# Antibody Fv design against Mycolicibacterium acetyl-coenzyme A synthetase

Target, acetyl-coenzyme A synthetase (residues unprefixed): MSALLTAHWNTVTGALWVKCTSSGDVIADVNGVVDELGAYAALTSAGFSRRANWLIVPGAPHLRSLDVTRTA

Starting Fv (heavy chain H:, light chain L:, each numbered sequentially): VH: QVQLQQSGPGLVKPSQTLSLTCGISGDSVNWNDIIDNWLRQSPSRGLEWLGRTYYASKWRNDYAVSMKSRITINPDTSRNQFSLQLNSVTPEDTAVYYCARYDYPDSGGVFKYSQVWGRGTLVTVSS VL: QSVLTQPPSASGTPGQRVTISCSGSSSNIGSTSVNWYQQVPGKPPKLLIYYINKRPSGVSDRFSGSKSGTSASLAISGLQSEDEADYYCEAEDSNSGSQVFGGGTKLTVL

All structures and binding effects here are model predictions, not experimental findings.

## Loops around target residues 55 to 62 and the nearby strands

The first mutant changes H:lysine 112 to tyrosine, and predicted binding is essentially unaffected. The lysine, in CDR-H3, has no steady contact with the target, and the tyrosine only grazes Lys19. The ring seems to find little to rest against, and the starting design is kept.

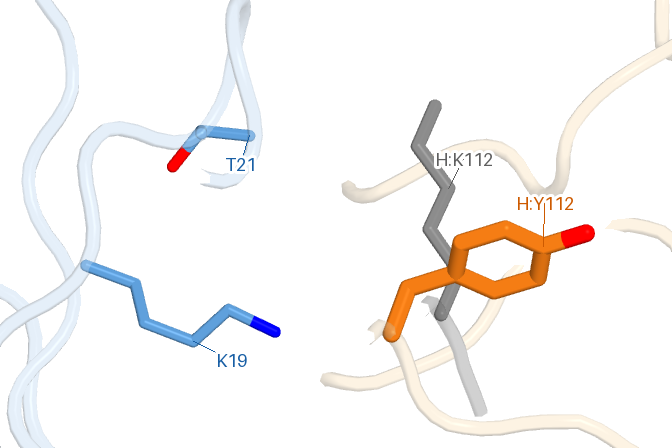
H:lysine 112 to tyrosine, with the old side chain gray, the new one orange, and target residues Lys19 and Thr21 blue. Dashes in these pictures mark polar contacts in a single prediction; a bond that most other predictions lack is treated as absent in the text.

In the modelled complex, the H:arginine 52 to methionine mutant is expected to bind less favorably than the starting design. H:Arg52, in CDR-H2, lies against Pro61, whereas the mutant cannot be placed reliably. Methionine is also long and flexible, so the arginine's flat, charged tip may be what matters.

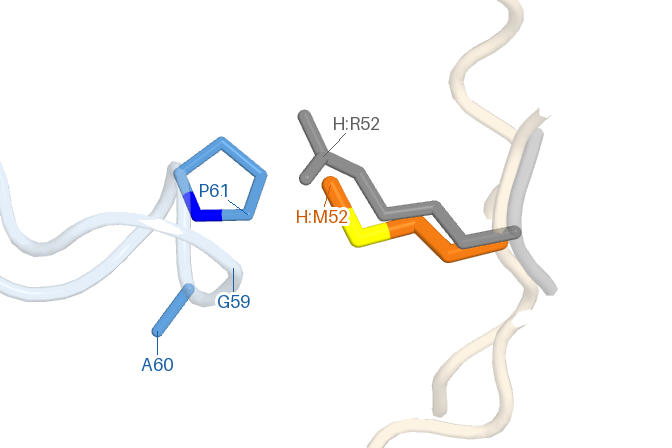
H:arginine 52 to methionine, beside target Gly59, Ala60 and Pro61.

If L:serine 94 to asparagine is tested, it should come out about level with the starting design. In CDR-L3, the serine only brushes Ile56, while the longer asparagine packs against it. A polar amide probably gains little from a hydrocarbon partner, and the change is not kept.

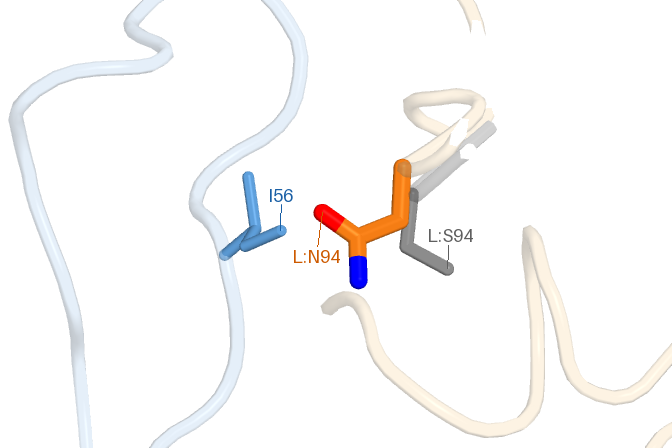
L:serine 94 to asparagine, beside target Ile56.

Here H:tyrosine 54 to glutamine and L:tyrosine 51 to tryptophan are examined together, and predicted binding is diminished. H:Tyr54 in CDR-H2 rests on Pro61 and His62, while L:Tyr51 in CDR-L2 meets His8, Val57 and Ser65. The mutant has no dependable pose. Losing one ring or enlarging the other could be responsible, and both tyrosines stay.

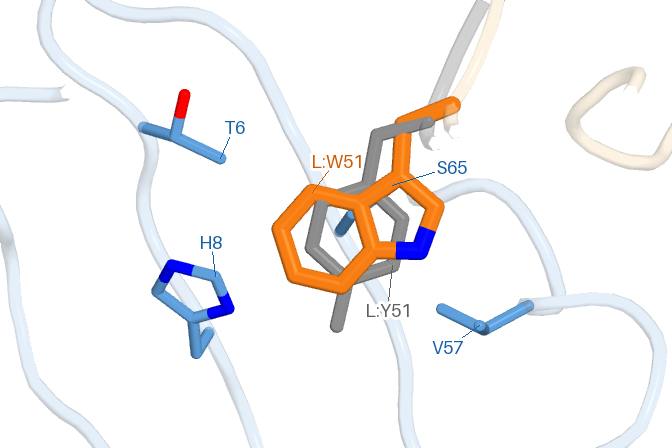
L:tyrosine 51 to tryptophan, among target Thr6, His8, Val57 and Ser65.

In simulations, the H:tyrosine 102 to proline mutant is predicted to bind far less favorably than the starting design. The CDR-H3 tyrosine packs against Gly59, where the lack of a side chain lets a ring approach the backbone. With proline, the binding geometry is uncertain. Proline removes the ring and restricts the loop's backbone, and either could be costly.

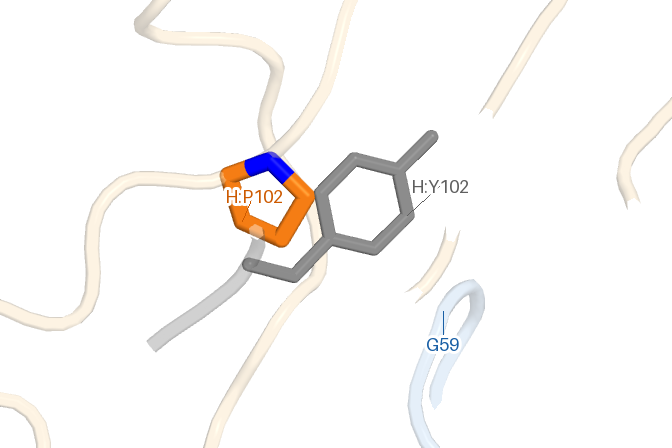
H:tyrosine 102 to proline, beside target Gly59.

Changing L:glycine 30 to leucine is expected to leave binding about where it started. Both residues merely skim Leu55 from CDR-L1, so the added hydrophobic bulk appears to go unused. Elsewhere H:Asp106 gains packing against Asn10, without evident benefit, and the glycine stays.

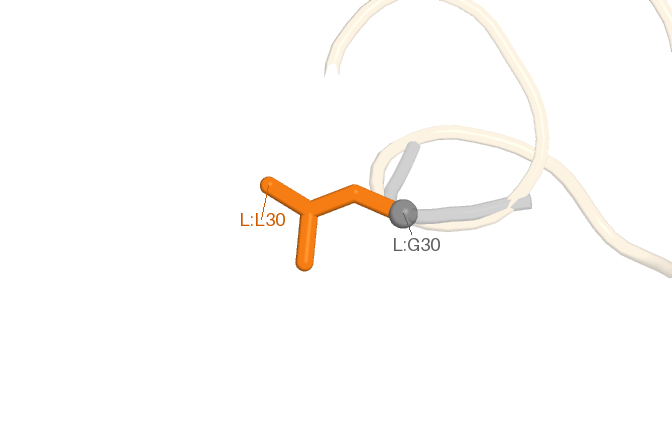
L:glycine 30 to leucine, with no target residue close enough to be drawn.

## CDR-H3 and the Trp17 and Lys19 strand

The next mutant changes H:serine 107 to alanine, with little effect on predicted binding. The serine has no stable partner, while alanine's methyl group meets Trp17. L:Tyr51 also gains packing against Thr6 and a hydrogen bond to His8. These additions bring no clear advantage, and the change is set aside.

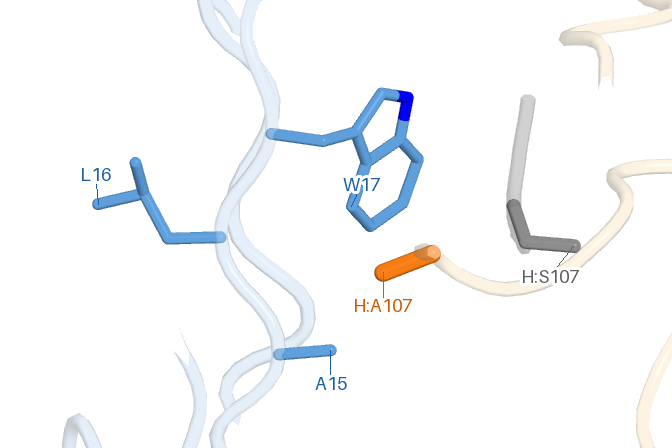
H:serine 107 to alanine, near target Ala15, Leu16 and Trp17.

In the computed complex, the H:phenylalanine 111 to alanine mutant binds about as favorably as the starting design. Either residue makes only glancing contact with Lys19, which suggests that the ring contributes little in this pose. The phenylalanine is retained.

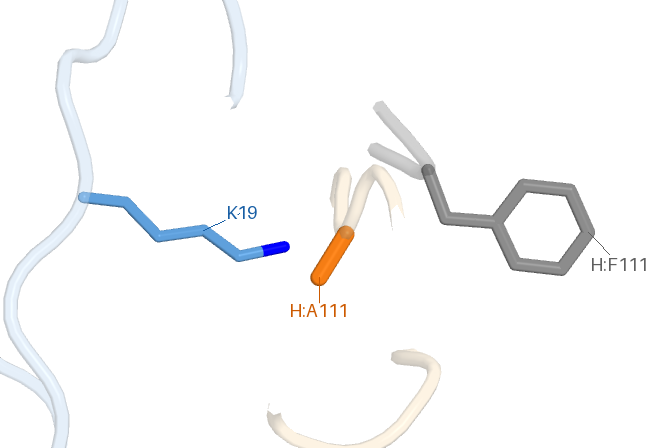
H:phenylalanine 111 to alanine, near target Lys19.

If H:serine 107 to isoleucine is tested, it should finish roughly level with the starting design. Isoleucine reaches Trp17, which the serine does not steadily touch. Neither a small nor a branched hydrophobic group helps here, so this contact seems to be worth little, and serine remains.

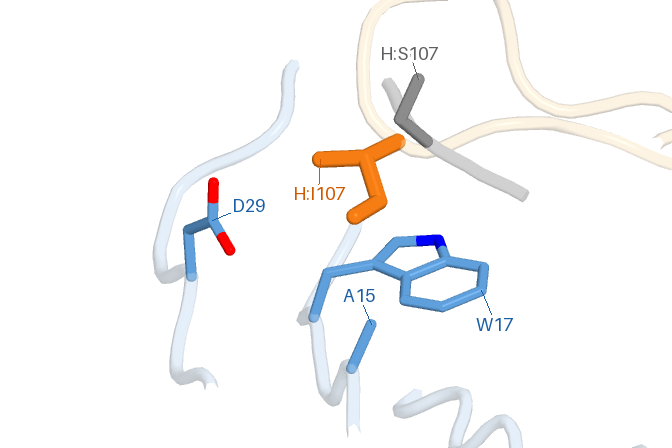
H:serine 107 to isoleucine, near target Ala15, Trp17 and Asp29.

Here H:aspartate 106 to glycine is examined, and predicted binding is enhanced. The aspartate hydrogen-bonds to Asn10 and leans on Trp17, whereas glycine forms a backbone hydrogen bond to Lys19. H:Pro105 now packs against His8, H:Ser107 against Trp17 and H:Arg60 against Val12, although H:Tyr54 loses Pro61. Glycine's flexibility may let the loop settle along the strand, and removing a charge may lower the cost of shedding water. This mutant becomes the best design so far.

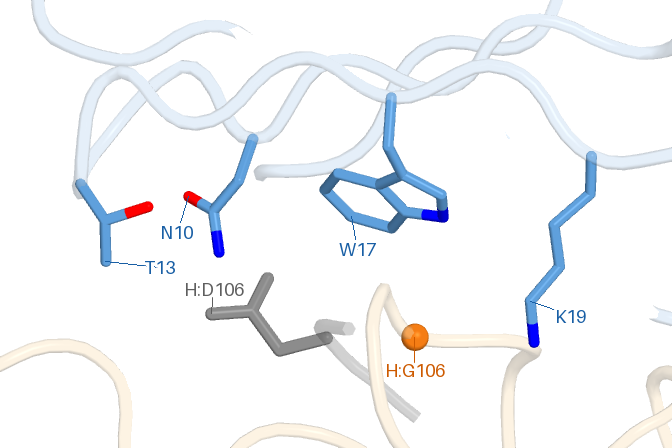
H:aspartate 106 to glycine, with target Asn10, Thr13, Trp17 and Lys19.

## The target loop from Ile56 to His62

In simulations, the mutant combining H:isoleucine 35 to threonine with L:serine 31 to arginine is predicted to bind more favorably than the best design so far. In CDR-H1, the isoleucine packs against Ala60 and His62, while threonine hydrogen-bonds to the Gly59 backbone. In CDR-L1, arginine keeps the serine's backbone-to-backbone bond with Ile56. H:Tyr54 regains Pro61, but L:Ser33 and L:Asn35 lose Pro58. A small hydroxyl side chain plausibly suits the exposed target backbone, though neither change can be credited alone. Both are carried forward.

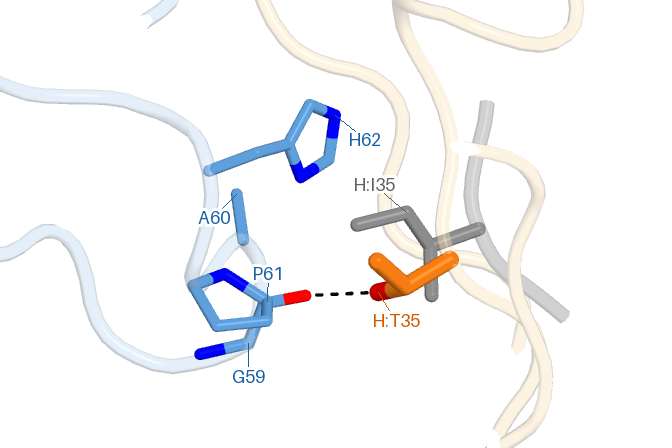
H:isoleucine 35 to threonine, beside target Gly59, Ala60, Pro61 and His62.

If H:tyrosine 54 to serine and H:tyrosine 102 to serine are tested together, they should fall far behind the best design so far. H:Tyr54 covers Pro61 and His62, and H:Tyr102 now covers Pro58 and Gly59. The mutant yields no trustworthy pose. Aromatic rings pack well against proline, and serine is probably too short to substitute, although the two losses cannot be separated.

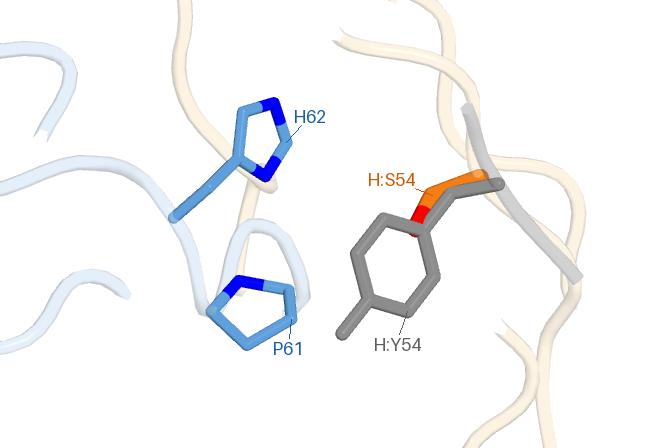
H:tyrosine 54 to serine, with the mutant laid onto the earlier design's pose beside target Pro61 and His62.

The next change is L:threonine 32 to serine, and it strengthens predicted binding. The CDR-L1 threonine packs against Ile56, whereas serine hydrogen-bonds to that residue's backbone. L:Ser33 and L:Asn35 recover their contact with Pro58 as L:Glu92 loses its own. Dropping the methyl group may free the hydroxyl to turn toward the main chain. This mutant is now the best design so far.

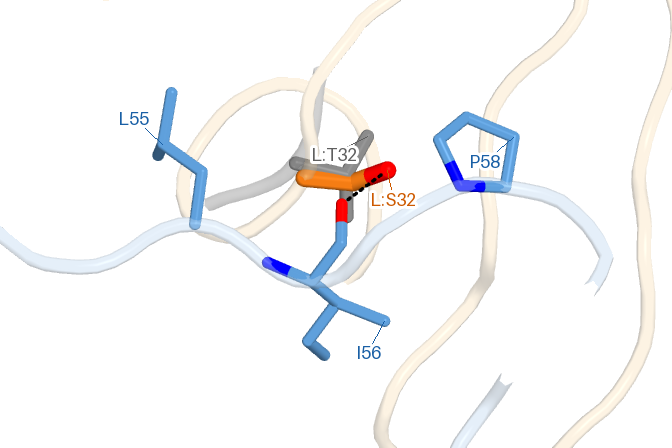
L:threonine 32 to serine, beside target Leu55, Ile56 and Pro58.

## The target's strand surface and Val12

In the modelled complex, the mutant with H:arginine 60 to serine and H:proline 105 to tyrosine is expected to bind far less favorably than the best design so far. In CDR-H2, serine loses the arginine's contact with Val12. In CDR-H3, the proline sits against His8 and Lys19, but tyrosine meets Trp17 instead. H:Tyr104 loses its Val57 packing and its bond to the Pro58 backbone, and H:Gly106 loses its bond to Lys19. New packing, of H:Thr35 against Pro61 and H:Phe111 against His8 and Leu63, does not compensate. CDR-H3 appears to shift, but either change may contribute to the loss.

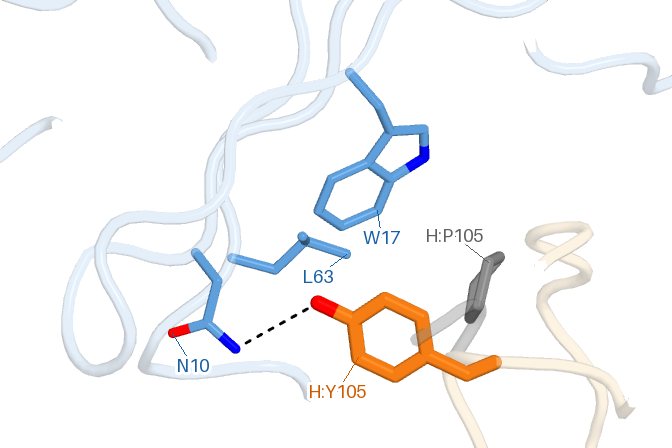
H:proline 105 to tyrosine, with the old binder laid onto the new pose near target Asn10, Trp17 and Leu63.

Changing H:glycine 108 to proline should come out about level with the best design so far. The CDR-H3 glycine has no lasting contact, while proline touches Trp17 and Val26 and makes a backbone hydrogen bond to Lys19. H:Thr35 gains packing against Gly59 and Pro61, and H:Pro105 against Leu63. However, H:Ala56 and H:Arg60 leave Val12, and H:Tyr104 leaves Val57. Gains and losses seem to cancel, and glycine stays.

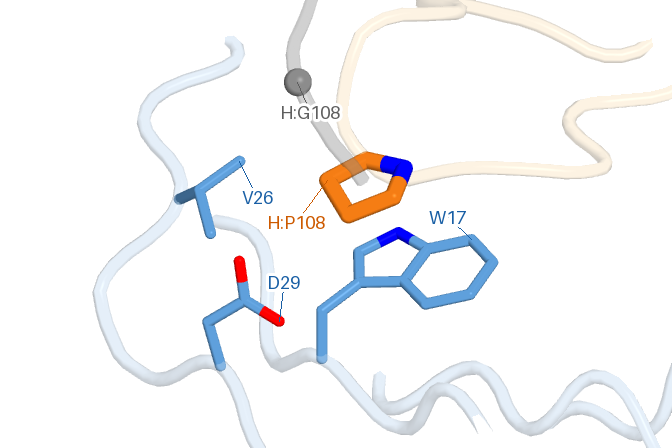
H:glycine 108 to proline, near target Trp17, Val26 and Asp29.

Here L:lysine 54 to asparagine is examined, and predicted binding is weakened. The CDR-L2 lysine lies against Thr21 and forms a salt bridge with Asp67. The shorter, neutral asparagine hardly reaches Thr21 and loses the charge pair, which probably explains the decline.

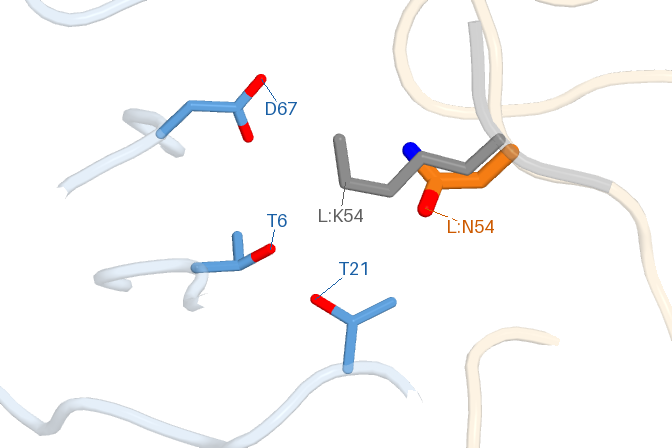
L:lysine 54 to asparagine, with target Thr6, Thr21 and Asp67.

In simulations, the H:arginine 60 to leucine mutant is predicted to bind less favorably than the best design so far. Leucine does not maintain the arginine's contact with Val12, and H:Gly109 loses a backbone hydrogen bond to Lys19. Since serine also misses Val12, reach may matter more here than hydrophobicity.

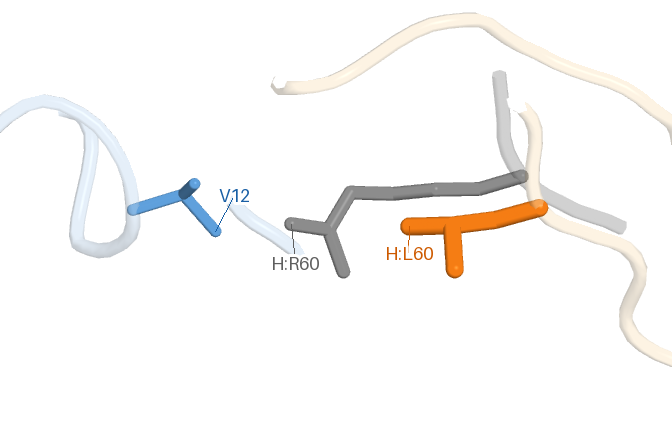
H:arginine 60 to leucine, near target Val12.

## The whole interface

The best design overall carries H:aspartate 106 to glycine, H:isoleucine 35 to threonine, L:serine 31 to arginine and L:threonine 32 to serine. It is predicted to bind far better than the starting design, with a confidently modelled interface.

Final design: VH: QVQLQQSGPGLVKPSQTLSLTCGISGDSVNWNDITDNWLRQSPSRGLEWLGRTYYASKWRNDYAVSMKSRITINPDTSRNQFSLQLNSVTPEDTAVYYCARYDYPGSGGVFKYSQVWGRGTLVTVSS VL: QSVLTQPPSASGTPGQRVTISCSGSSSNIGRSSVNWYQQVPGKPPKLLIYYINKRPSGVSDRFSGSKSGTSASLAISGLQSEDEADYYCEAEDSNSGSQVFGGGTKLTVL

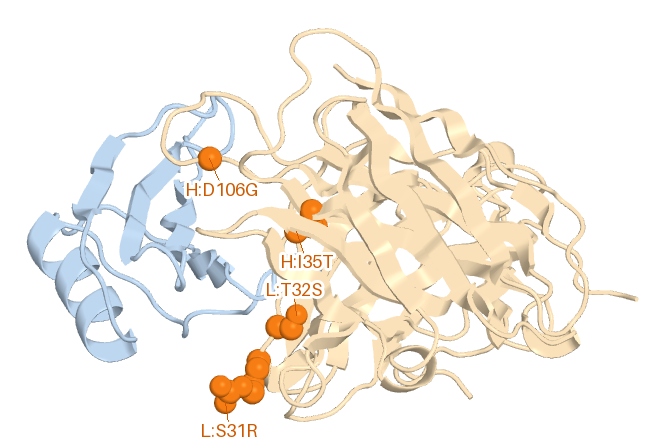
The final complex, with the target pale blue, the binder pale orange and side chains that differ from the start as orange spheres.

The predictions favor a binder that holds the Ile56 to His62 loop with aromatic rings and hydrogen bonds to its backbone. H:Tyr54, H:Tyr102, H:Tyr104 and L:Tyr51 supply the rings. L:Arg31 and L:Ser33 pair with Ile56 through their main chains, while small hydroxyl residues suit L:32 and possibly H:35, which is changed only as part of a pair.

Along the strands, they favor glycine at H:106, beside H:Pro105, in a loop whose backbone bonds to Lys19. Long, positively charged side chains are preferred at H:52 against Pro61, H:60 against Val12 and L:54 opposite Asp67.

The predictions argue against swapping those basic residues for shorter neutral ones or stripping the tyrosine rings, most clearly at H:102. Extra bulk at L:30, L:94, H:107, H:108 or H:112 brings no clear predicted gain, even where it adds contacts.